Student: A glutamate stands out among the hydrophobic residues on one helix of our target, an ACT domain-containing protein. The target sequence is MRQFEVVIENRIGALADVCEVLARAKVNIKAISTELRDGIGIIKVITDDEDVTRKALGNAQLDFSEYEIIPVRLMDRPGELARLARSLANLGIDIESVFMTNRDAGTAEIAFKVSNLNEARKLLK

The starting minibinder is SKQFSAEEVLEAYRRARAVLEPDEEVYMSLPPREDGSLVLLVKSKDGSAKAFIFLDGKMRVEEV

Co-folded model of the target and the binder:
């Protein structure tokens, strides 16, 4: 699973501009957010078609990066995410972003962007 | 389970943007709720937040 991060001017309509590119490419959005810093916006997006997303963002000449992220299915109950976050912290692994990417009957899919993917995978299997 | 198309997210964003105050911005979408509703989270410069909830063609606003 991949997270795309689009660097764009922090302006009204920045999120919509990225969504328009993705809409024309006919992808579904699993998660999207905006992080704003000092005139710069980072649009973080996870879709259902990573190859199409990469081509669409590139054809729109957007400045983007992509990162491998780890999807984990958790029971939808208190303390499950906190326990997992503590386990990662005990291994010295930073959580750089967390998104809920799906929700089903008593479970949720949580996608983690982490500082050390290989070590996180050993824990998150 | 269900995901929203980018077109659905864009349409929801456009509807919310039409009624946003000048100091407000959409900063996140959430996955579908159990009832299928689409949720956009909005924040103001003062740090206050609200949710725009889209279900059955209707938009409603809740404070967070």

How do they meet?

Tutor: That glutamate, target E20, forms a salt bridge with binder R14. The binder's first helix rests on the target helix, and its first strand pairs with target I32 and T34. All structures and binding changes here come from computational predictions, not measurements.

Student: In the first trial, which way do Y27F and M28L move binding?

Tutor: No change is predicted, so the start remains the running best. Binder F27 keeps the backbone hydrogen bond to target T34, which needs no hydroxyl. Position 28 stays hydrophobic, trading target S33 for F99.

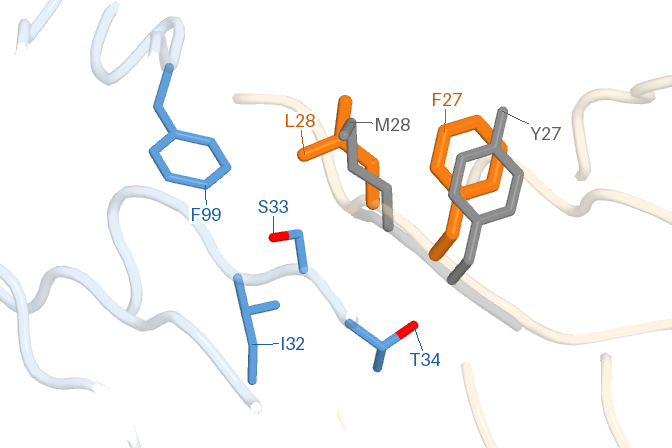
Y27F and M28L near target I32, S33, T34 and F99, with old side chains gray, new ones orange and target residues blue. Each close-up shows one of several predicted models, with close polar atoms joined by dashes; some don't hold up in repeat predictions, and the text doesn't count them.

Student: Do V9T and R17N push affinity up or down?

Tutor: Down, the model says, with no reliable pose. Binder V9 lies against target I29, where a polar threonine may fit poorly. Binder R17 only grazes target I12 and G13, but either mutation could be responsible.

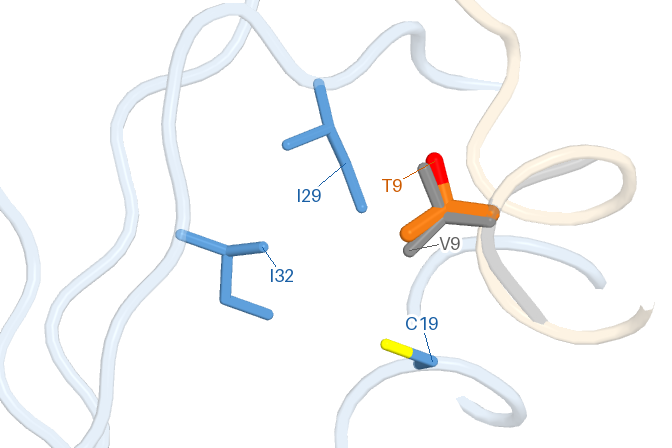
V9T near target C19, I29 and I32.

Student: My colleague thinks Q3R with Y27L binds more poorly than the running best. Is that true?

Tutor: The prediction agrees, and the pose becomes uncertain. Binder Q3 touches target K30, which might repel an arginine. The leucine's share is unclear, since binder Y27 bonds through its backbone.

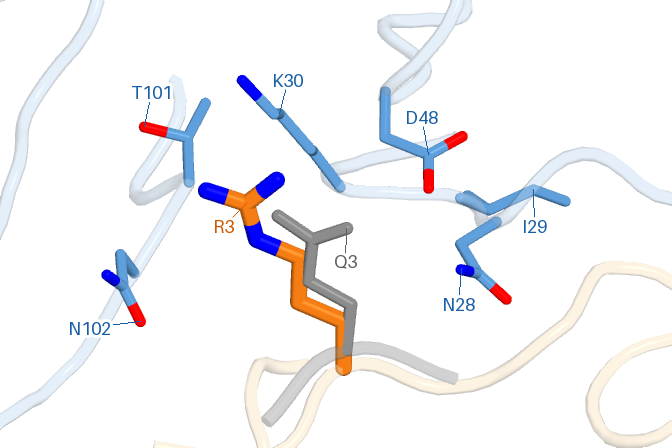
Q3R near target N28, K30 and D48.

Student: After Y27F and E34S, how well does it bind?

Tutor: Probably about as well as before. The backbone bond to target T34 survives, and binder position 34 loses only a faint touch on target A105.

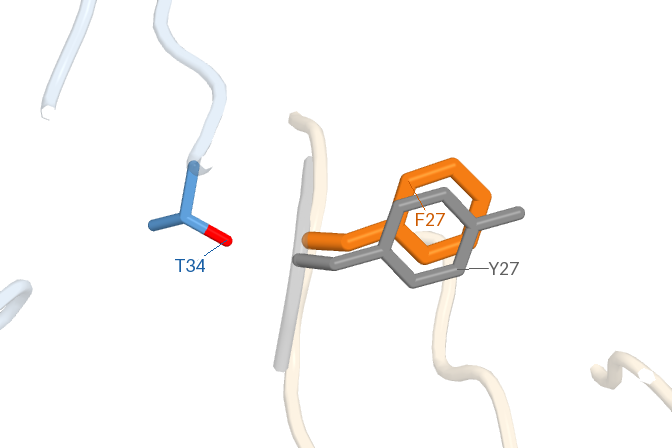
Y27F beside target T34.

Student: Do S1D and E25K enhance binding?

Tutor: No, predicted binding falls sharply, with no dependable pose. Binder S1 skims target N102 through D104, and binder E25 rests on target L36. Both mutations alter charge, and their effects cannot be separated.

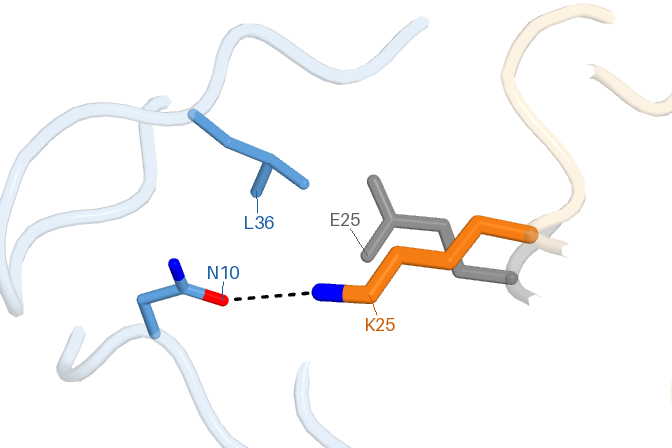
E25K near target N10 and L36.

Student: Will the target be bound less tightly after L10H and V26F?

Tutor: Yes, less tightly in the model, which finds no convincing pose. Binder L10 sits against target A16, C19 and E20, and binder V26 against target L15. Polar histidine or bulky phenylalanine may spoil that fit.

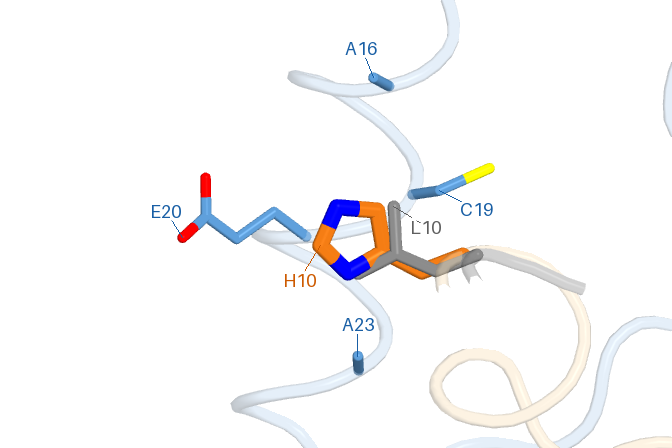
L10H near target A16, C19, E20 and A23.

Student: Which direction does binding take with F4M and S29Q?

Tutor: Steeply downward in the prediction, leaving no trustworthy pose. Binder F4 and S29 make backbone bonds to target I29 and I32, respectively. New side chains could keep those, so the contacts leave this unexplained.

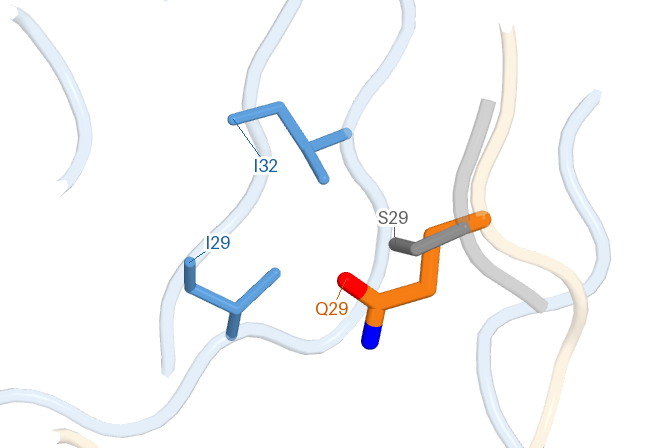
S29Q, laid onto the earlier design's pose, near target I29 and I32.

Student: Do E25K and M28Q raise or lower affinity?

Tutor: They lower predicted affinity greatly, and the pose is again uncertain. Both E25K variants fare badly, which casts suspicion on the lysine. However, binder M28, beside target S33, also turns polar here.

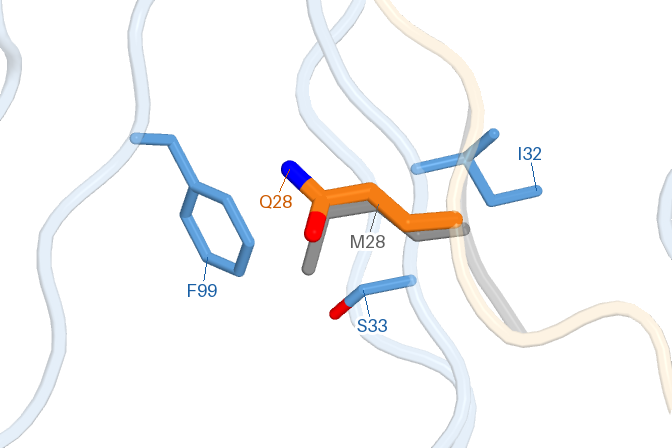
M28Q near target I32, S33 and F99.

Student: Is my colleague right that R17K with S29V binds more poorly?

Tutor: No, predicted binding is comparable. Binder V29 keeps the backbone bond to target I32 and adds packing there, as suits a strand-favoring residue. Binder position 17 gives up only marginal contact.

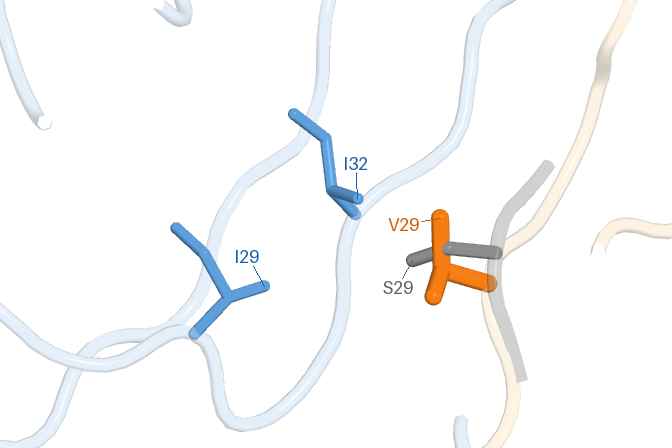
S29V near target I29 and I32.

Student: How well does it bind after Y27F and R33N?

Tutor: Probably much as before. Binder F27 again holds target T34. Binder N33 hydrogen-bonds to target R103, which the arginine only brushes, without evident benefit.

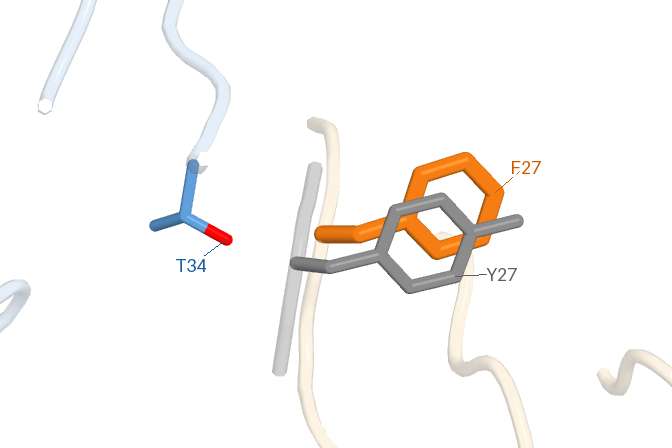
Y27F beside target T34.

Student: Do P31D and P32Y enhance binding?

Tutor: Yes, predicted binding improves greatly, and this becomes the running best. Binder position 31 lets go of target M100. Binder Y32 lies along target M100 through R103, which the proline hardly reaches, and hydrogen-bonds to the backbone of target K30 and T101. Its own backbone bonds to target R103.

The strand pairing also shifts: binder M28 takes over the target T34 bond from Y27 and meets target L15. The tyrosine looks central, although removing either proline may help by freeing the backbone.

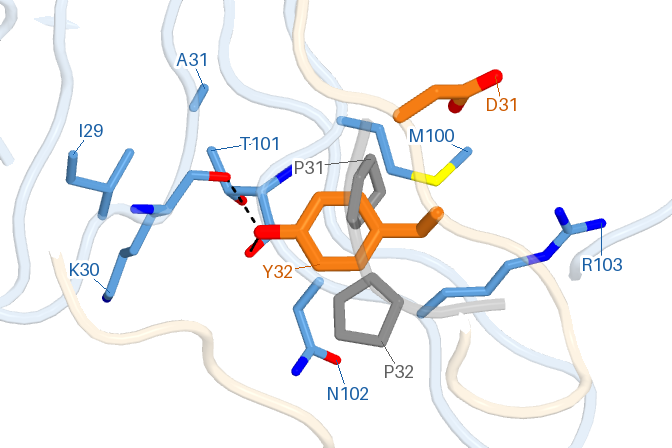
P31D and P32Y, with the old binder laid onto the new pose, near target K30 and M100 through R103.

Student: Is the target held less tightly after Q3E and Y27S?

Tutor: No, more tightly by prediction, so both carry forward. Binder E3 keeps the glutamine's hydrogen bond to target N28, despite sitting near the like-charged target D48. Binder position 27 moves from target S33 to L36, and binder E25 gains a bond to target N10. The smaller serine may let that region settle.

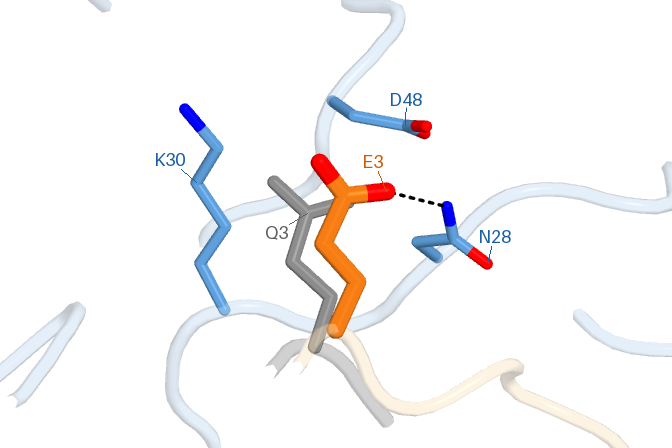
Q3E near target N28, K30 and D48.

Student: Which way does binding go with V26P and E34S?

Tutor: Downward, in the model. Binder position 26 stays peripheral. Binder S34 escapes the like charge of target D76 but loses most contact with target R103. Binder E25 also loses its target N10 bond, and these losses may add up.

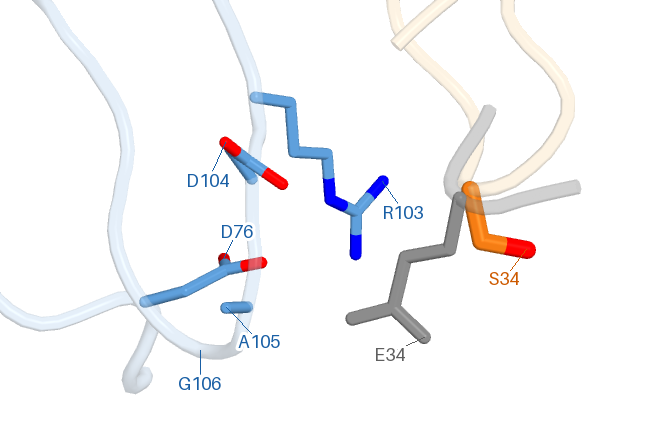
E34S near target D76 and R103.

Student: Do R17W and Y32W send affinity up or down?

Tutor: Far down, by prediction. Binder position 17 still touches target I12. Binder W32 retains much of the packing but loses the bonds to the backbone of target K30 and T101. The missing hydroxyl is a plausible cause, though the other tryptophan may contribute.

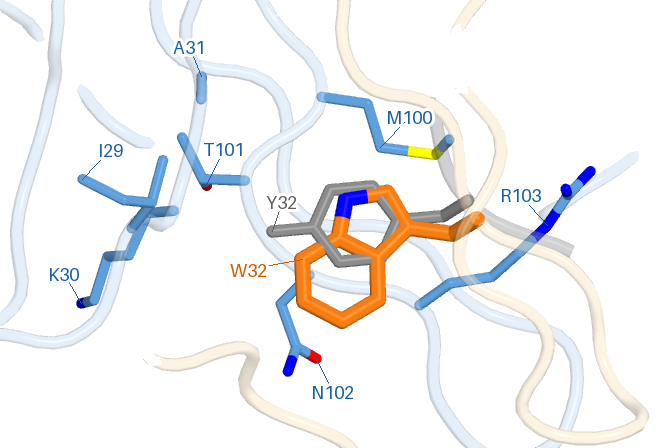
Y32W near target K30, M100, T101 and R103.

Student: My colleague expects E34S with I53V to bind more poorly. Do you agree?

Tutor: No, computed binding is comparable. Binder position 53 makes no lasting contact either way. Binder S34 again loosens from target R103, so that loss alone seems tolerable.

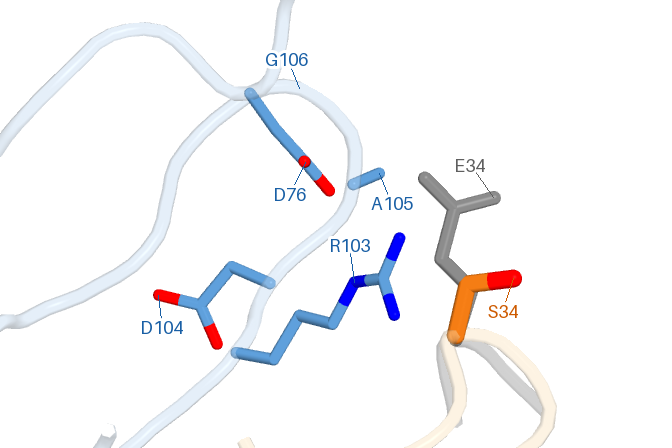
E34S near target D76 and R103.

Student: After E25D and Y32R, how well does it bind?

Tutor: Probably less well than before. Binder R32 keeps the tyrosine's hydrogen bonds but loses packing on target M100 through N102, suggesting that the ring matters too. The shorter binder D25 also drops the bond to target N10.

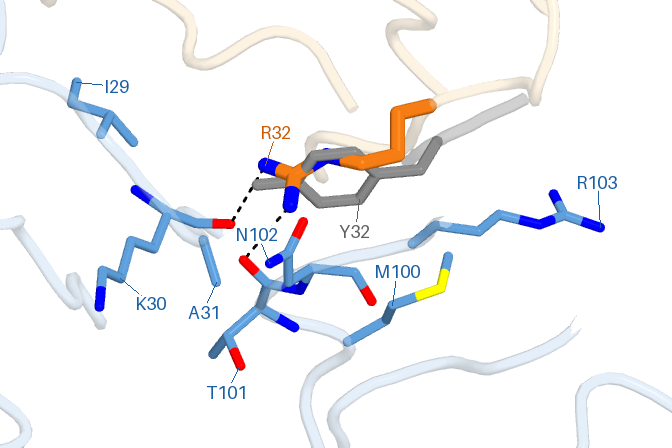
Y32R near target K30, M100, T101 and R103.

Student: Do V26P and L55P enhance binding?

Tutor: Yes, they enhance predicted binding, giving a new running best. Neither proline makes substantial contact. Binder E25 leaves target N10 and L36 to bond with the backbone of target G13, A14 and L15, where a helix begins and welcomes negative charge. Binder S5 gains a backbone bond to target N28. The prolines may reshape their loops, but V26P fares worse alongside E34S, and the contacts don't explain the difference.

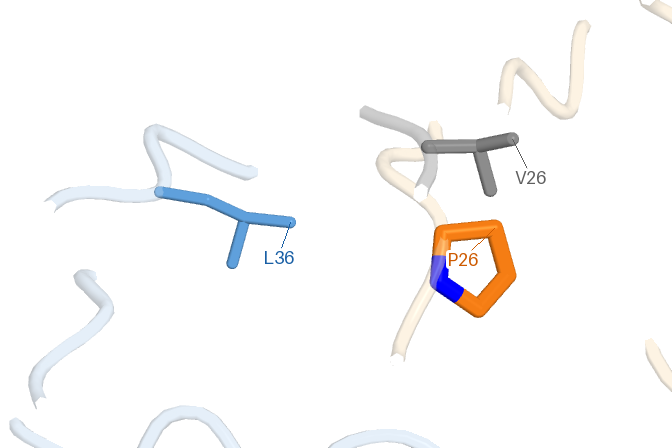
V26P near target L36.

Student: Will the target be bound less tightly after E25Q and R33L?

Tutor: No, about equally tightly in the model, so neither is kept. Binder Q25 leaves the helix start for target N10 and the backbone of target G39. Binder E24 picks up target N10 and R11, perhaps compensating. Binder position 33 still only skims target R103.

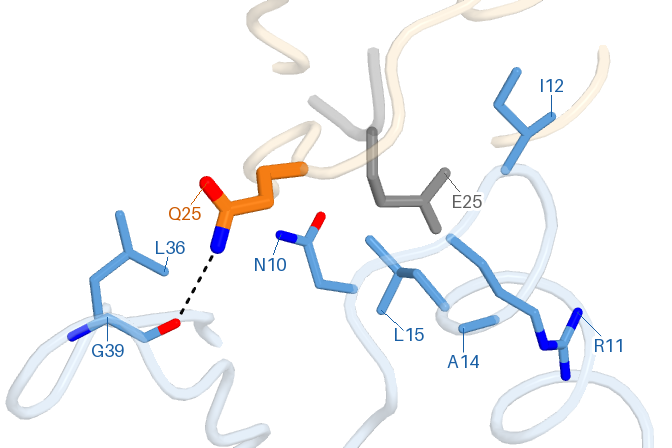
E25Q near target N10, R11, A14, L15 and G39.

Student: Which design is best overall?

Tutor: The one carrying Q3E, V26P, Y27S, P31D, P32Y and L55P. It has a confidently modelled interface and far better predicted binding than the start: SKEFSAEEVLEAYRRARAVLEPDEEPSMSLDYREDGSLVLLVKSKDGSAKAFIFPDGKMRVEEV

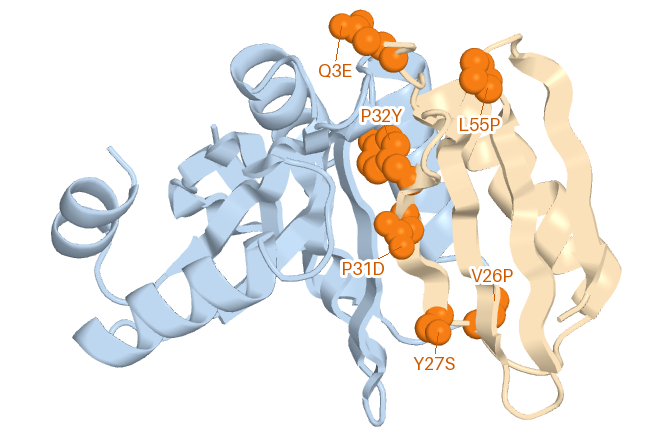
The final complex, with the target pale blue, the binder pale orange and side chains that differ from the start as orange spheres.

Student: So what does this target want from a binder?

Tutor: The predictions favor tyrosine at binder position 32, combining ring packing along target M100 through R103 with hydrogen bonds to the target backbone. They favor a strand whose hydrophobic M28 and L30 pair with target T34 and I32. The binder helix keeps nonpolar A6, V9 and L10, plus aromatic Y13, against the target helix and I29, with binder R14 facing target E20. Glutamate or glutamine suits binder positions 3 and 25.

Although mutations come in pairs, which blurs the blame, the predictions argue against positive charge at binder positions 3 and 25, polar residues at 9 and 10, and tryptophan or arginine at 32.